The starting design is a 63-residue helical minibinder against nicotinate-nucleotide adenylyltransferase from Thiofilum.

Target: MIGLLGGTFDPIHFGHLRIALEVADALDLEQVRFIPNRVPPHRRQPLASGAERLMMIQAAIQGESRFVADDRELRQDKTSYTVHTLQALHQEFPHQSWAFIIGVDAFLPLQSWFEWQNLFKLTHFIVVGRPGYALTNPSETAWFQPYLVDSVADLTRHSVGKVLPIGIQGLDISATQLRNMIAREQNPRYLTPDSVCAMIKAQQLYKNKV

Starting binder: MPKFTFWEMIGKLDQLYDYLSDEEYEEIAKEIIEYYYERGLASESQYEYAKKNPGDLPEGYFD

A model of the two together, with the target as the first chain:
Amino acid sequence: MIGLLGGTFDPIHFGHLRIALEVADALDLEQVRFIPNRVPPHRRQPLASGAERLMMIQAAIQGESRFVADDRELRQDKTSYTVHTLQALHQEFPHQSWAFIIGVDAFLPLQSWFEWQNLFKLTHFIVVGRPGYALTNPSETAWFQPYLVDSVADLTRHSVGKVLPIGIQGLDISATQLRNMIAREQNPRYLTPDSVCAMIKAQQLYKNKV
Amino acid sequence: MPKFTFWEMIGKLDQLYDYLSDEEYEEIAKEIIEYYYERGLASESQYEYAKKNPGDLPEGYFD
């Protein structure tokens, strides 16, 4: 089973890396693929380029053999839908089971995703919860009840199509906070790897207002 | 009772982005938000998110 962690990664930070590592350990994942997105033109654009974000991911994951940077969405001329990214991964790896790692705040509105029902034919969802958030509102949670499992053992009996909520210790770090700190000439050290800090400085990223 | 959930409807609007002006897109998004909320078909958290970000999809990723 291979984990998928999509994101803007503007920049990647220890919050992302800890989530990937903790999920990989909890599910005994053989790999986690970091997939930087291509943001649609009508949405807020990242401050770092696709190439810059990819290079920061590669620097950040160096030394962890289970982590891979996957630039397939950046190689597209247009915005990738997640269903098409998963179809392409299935074509490249036809016998692989996928675990899409997603936060609860992004999972609850999953029905807004293009062909969202078809996603369950292509991947599991690993819904990461933070302390203090609860999935208690039936109007937000009823739609995924048919897919829900409560253990890793139940998840792994299926190749795709299940939802597993998990609790992650995590780190309270955000890319928005990091970009704001750097714009204020504050030091991002210990919030992201030193290799990423060095790239941010060398490329003069995030020095202007976010 | 509409056939589509709140988020399904917002997702369909997003797919029409290239056929609408920015003003038309935002106007339709606001109408969808109010229609669903007034009828109890959107949660308080869905409404608060959608009001701040009319017609925008939630990011599917960790910040």

The binder's first helix lies along target Q111 to F114 and reaches target H42 and R43. In its tail, F62 sits among target L5, I19, I101, I102 and V128, while D63 hydrogen-bonds to target H13 and T176. All structures and binding effects here are computed, and none is measured. Each round makes swaps in the current lead, initially this binder, and is compared with it.

Q: What do D14E, Q15N and G60F do?

A: They are expected to hurt. Binder D14 bonded to target H42 and R43, and Q15 rested on target F114. Changing their lengths may spoil that fit, but the variant's pose is too uncertain to tell.

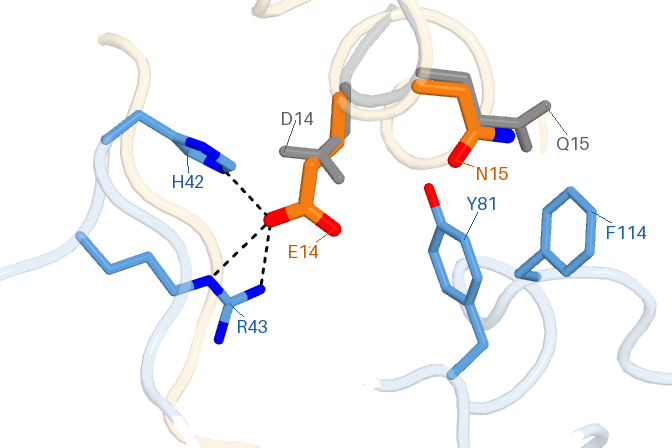
D14E and Q15N near target H42, R43, Y81 and F114, with old side chains gray, new ones orange and target residues blue. These views use one predicted model apiece and draw its polar contacts as dashes; some don't hold up in repeat predictions, and the text doesn't count them.

Q: How about E8M and F62L?

A: Predicted binding is much worse, with no reliable pose. Methionine cannot keep binder E8's hydrogen bond to target W116, and leucine may underfill the hydrophobic pocket around binder F62.

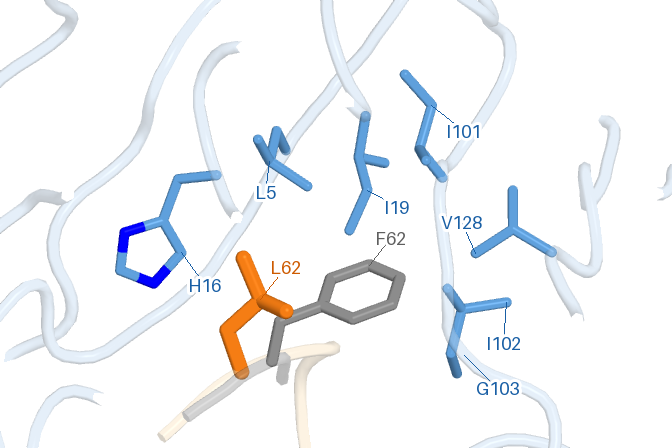
F62L among target L5, H16, I19, I102 and V128.

Q: What follows from W7Y, E8N and Q15E?

A: The trio is predicted to be very damaging. Binder W7 covered target P109, Q111 and S112, and tyrosine offers less surface, though no dependable pose confirms that explanation.

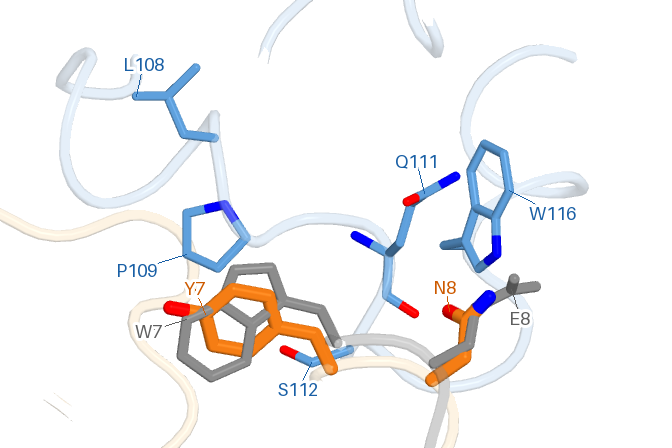
W7Y and E8N, overlaid on the earlier pose, near target P109, Q111 and W116.

Q: And W7F, E8T and Y17T?

A: These are expected to hurt badly. All shrink side chains that met the target, including binder Y17 at target H42. Lost coverage is plausible, but the placement is unresolved.

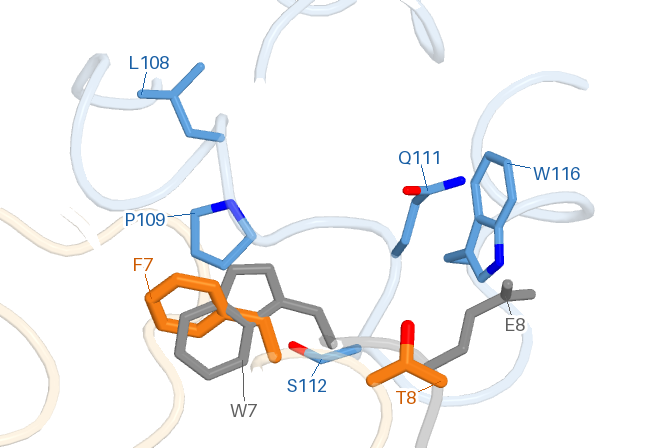
W7F and E8T beside target P109, Q111, S112 and W116.

Q: What happens with E8S, Y17D and L57M?

A: The variant is predicted to bind worse. Serine may fall short of target W116, and aspartate removes the ring against target H42. Without a trustworthy pose, these remain guesses.

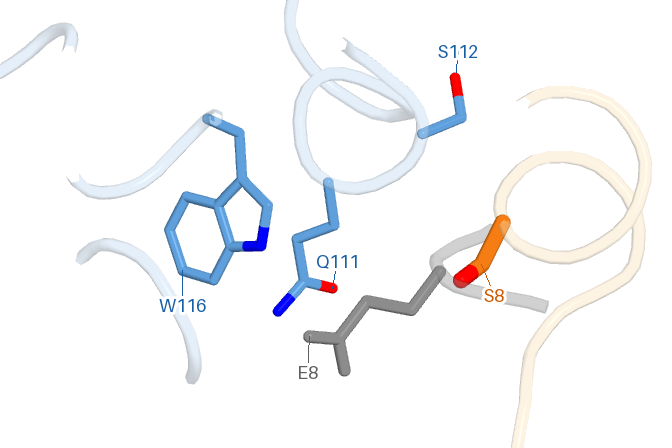
E8S near target Q111, S112 and W116.

Q: How do T5I, D14S and S45T fare?

A: They are predicted to be damaging, and the pose is uncertain. Isoleucine cannot make binder T5's side-chain hydrogen bond to target Q111, nor serine the salt bridge to target R43.

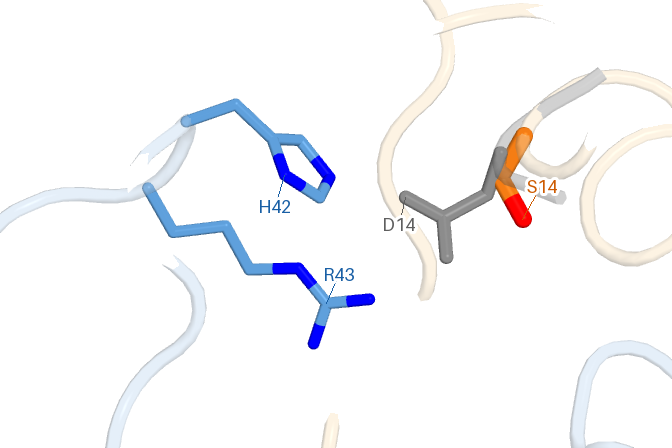
D14S, overlaid on the earlier pose, near target H42 and R43.

Q: What comes of D14N, Y25F and L57G?

A: This variant is predicted to bind much better and becomes the current lead. The binder shifts: neutral N14 leaves target H42 and R43 to hydrogen-bond with the backbone of target S112. Binder G57 gives up target R43, which now meets binder F25 and Y17, while binder T5 and E8 lose their hydrogen bonds. The new seating may explain the gain, but no single swap can be credited.

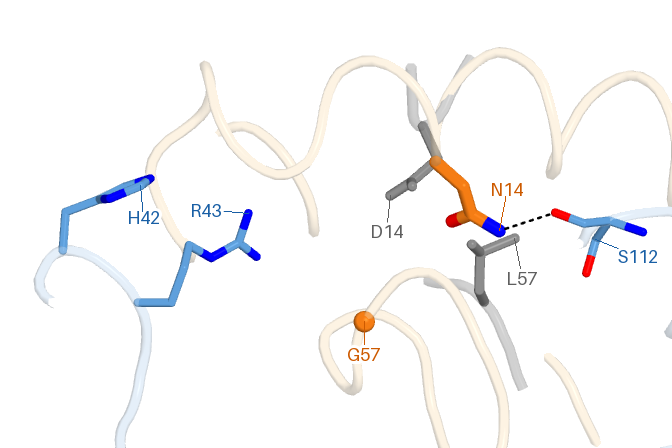
D14N and L57G with target H42, R43 and S112.

Q: What about E8Y, D18E and S43P?

A: The set is expected to hurt. Binder Y8 finds no stable partner, and E18 stays near target H42 and T79. Proline lacks the hydroxyl that probably linked binder S43 to target E140, a possible cost.

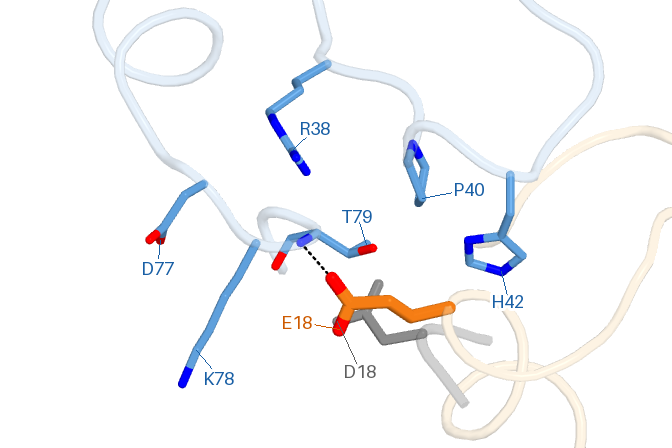
D18E near target P40, H42, K78 and T79.

Q: Where do W7M, P58Q and D63S lead?

A: Binding is predicted to be far worse, with no settled pose. The binder loses rings that lay against target P109 and Y81, and serine may not sustain D63's hydrogen bonding around target T176.

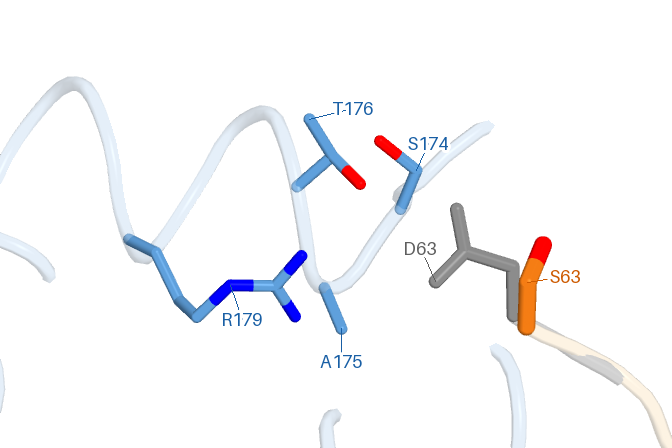
D63S beside target S174, A175, T176 and R179.

Q: What is the effect of F25L and Y61W?

A: The pair is predicted to be damaging. Binder L25 only grazes target R43, where the ring lay against it. Bulkier W61 trades target N37 for G6 and F100, and binder N14 loses its bond to target S112.

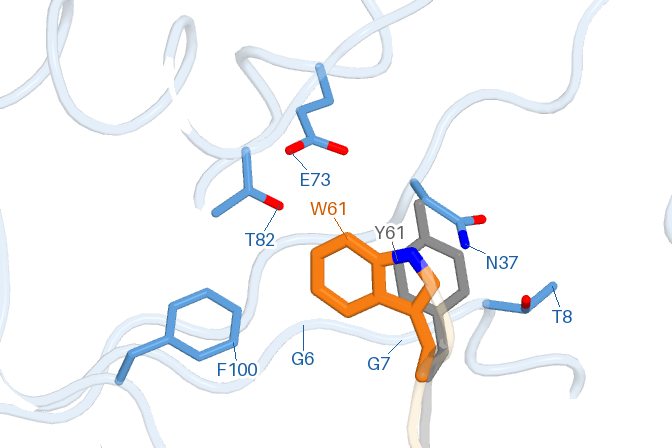
Y61W near target G6, G7, N37 and F100.

Q: How do D18N, F25Y and G57F turn out?

A: They are expected to help and are carried forward. Binder N18 adds contact with target K78 and bonds to target T79's backbone, while restored Y25 stays on target R43. Binder F57 takes over target T79 and Y81 from binder P58, perhaps covering them better with its broad ring.

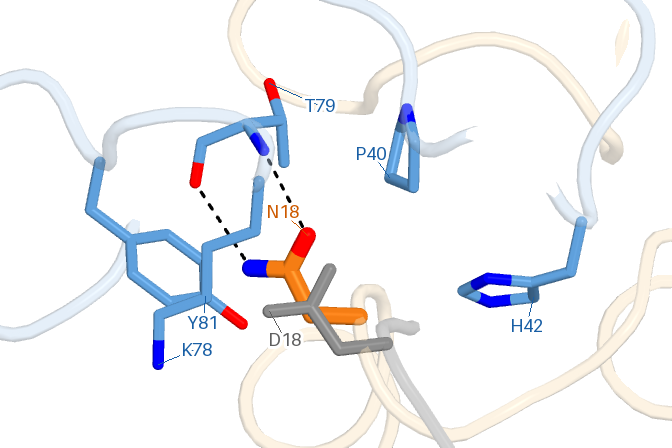
D18N beside target H42, K78, T79 and Y81.

Q: What do N14L, F57W and F62E bring?

A: They are predicted to be highly damaging, and the pose moves. Binder L14 loses the bond to target S112, and W57 leaves target T79 and Y81. Binder E62 bonds to target backbone but abandons the hydrophobic contacts, probably a poor exchange.

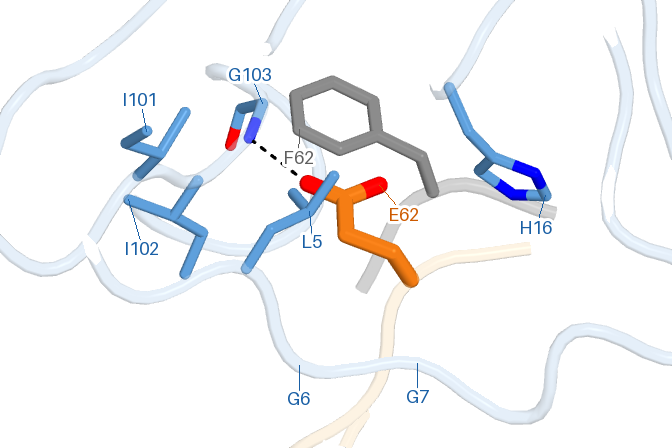
F62E among target L5, G6, I102 and G103.

Q: And L20P, E59L and F62Y?

A: Expect these to hurt severely, though the pose is unreliable. Proline at binder position 20 removes a backbone donor near target H42 and R43, and leucine cannot replace binder E59's side-chain bonds around target T82 and F114.

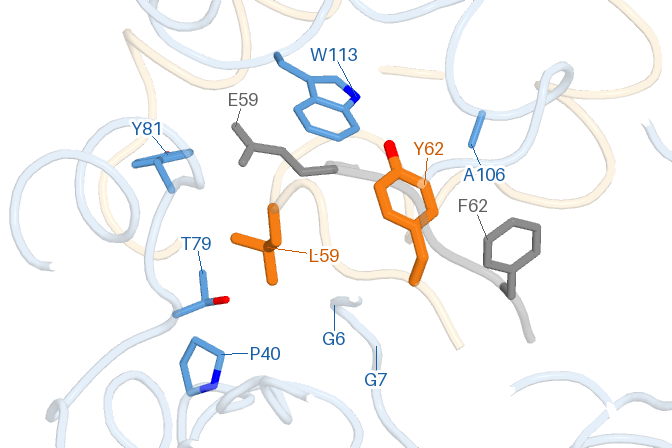
F62Y and E59L, overlaid on the earlier pose, with target G6, Y81 and W113.

Q: What results from Y19V and G60A?

A: The pair is predicted to be advantageous and joins the current lead. Both binder positions only brush the target before and after, and binder L20 loses a bond to target R43, so the contacts do not explain the gain.

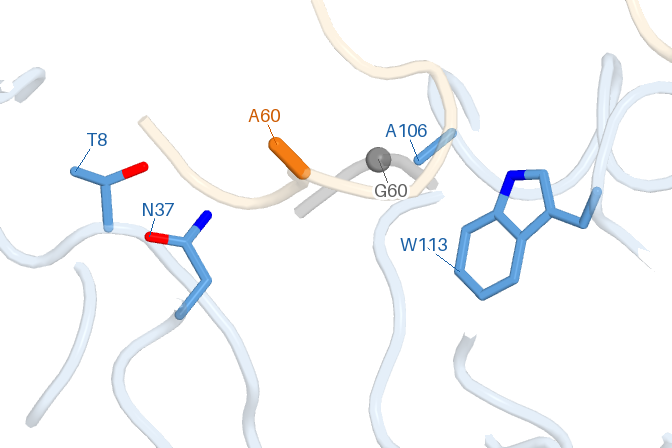
G60A near target T8, N37, A106 and W113.

Q: How about Y17I, L20F and K52F?

A: The design is predicted to bind far worse. Binder I17 keeps target R43 but loses the tyrosine's contact with target P40 and T79, and neighboring binder N18 loses its hydrogen bonds. Neither new phenylalanine finds much to touch.

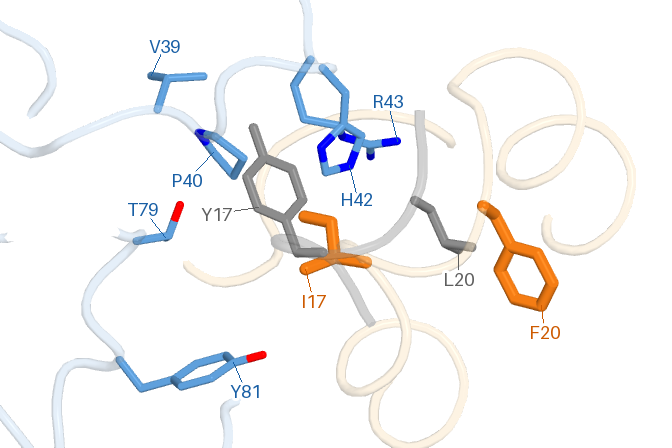
Y17I and L20F near target P40, H42, R43 and T79.

Q: What happens with N18Y, V19I and F57I?

A: They are expected to hurt greatly. Binder Y18 touches more of the target, but I57 moves from target T79 and Y81 to V39, and binder Y25 leaves target R43. Those losses may outweigh the additions.

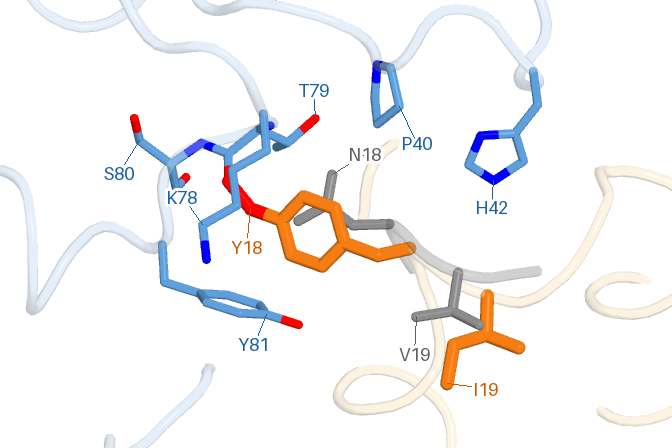
N18Y and V19I near target H42, T79, S80 and Y81.

Q: What do I10K, L16V and F62Y do?

A: Predicted binding falls steeply. Binder K10 largely loses isoleucine's contact with target S112. Binder Y62 bonds to target G103's backbone but loses target I101, V128 and R130, suggesting that its hydroxyl suits the pocket poorly.

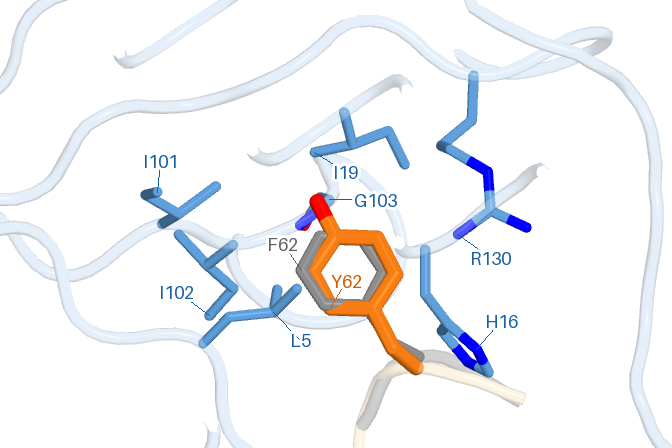
F62Y among target L5, I19, I101, G103 and R130.

Q: How do W7Y, I10F and S45H fare?

A: They are predicted to be very damaging. Binder Y7 and F10 both largely let go of target S112, and H45 touches target E140 without serine's hydrogen bond. Any of these losses could matter.

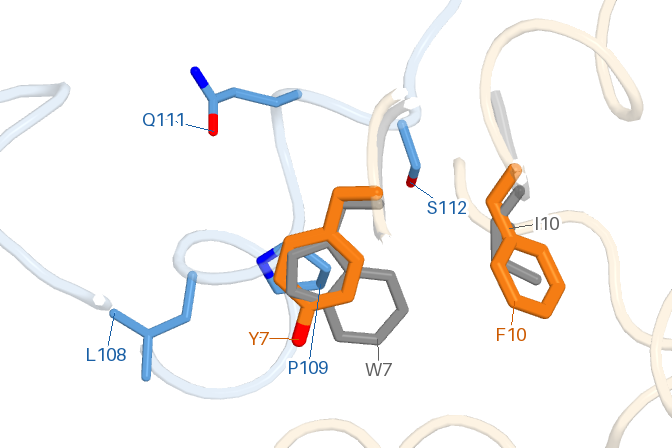
W7Y and I10F beside target P109, Q111 and S112.

The best design comes from round 14 and carries D14N, D18N, Y19V, L57F and G60A. It has a confidently modelled interface and is predicted to bind much better than the start.

Final binder: MPKFTFWEMIGKLNQLYNVLSDEEYEEIAKEIIEYYYERGLASESQYEYAKKNPGDFPEAYFD

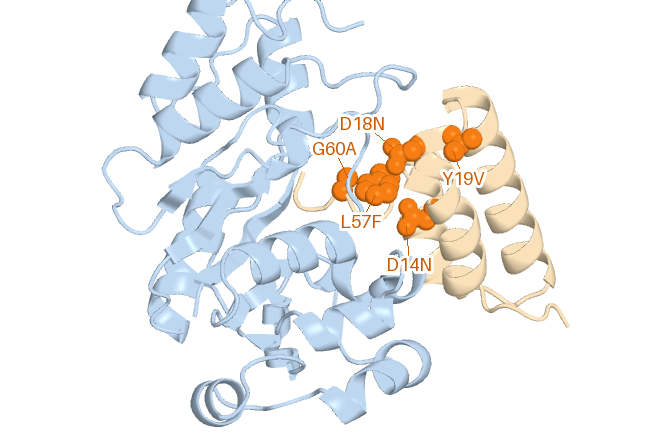
The final complex, target pale blue and binder pale orange, with side chains that differ from the start as orange spheres.

Since swaps always came in groups, single-position preferences are inferences. The predictions favor a tail with phenylalanine at binder position 62 in the hydrophobic pocket around target L5, I19 and V128, flanked by binder Y61 against target F100 and D63 bonding to target T176. They favor binder W7 and I10 against target S112, and aromatic rings at binder 17, 25 and 57 over target P40, R43, T79 and Y81.

Among polar groups, they favor neutral asparagines at binder 14 and 18 for target backbone, serines at binder 43 and 45 for target E140, and binder E59 for target T82. Binder D22 supplies a salt bridge to target R43, though it was never varied. They disfavor smaller or more polar residues at binder 62, smaller side chains at binder 7 and 17, and removing hydrogen-bonding groups from binder 43, 45 or 59.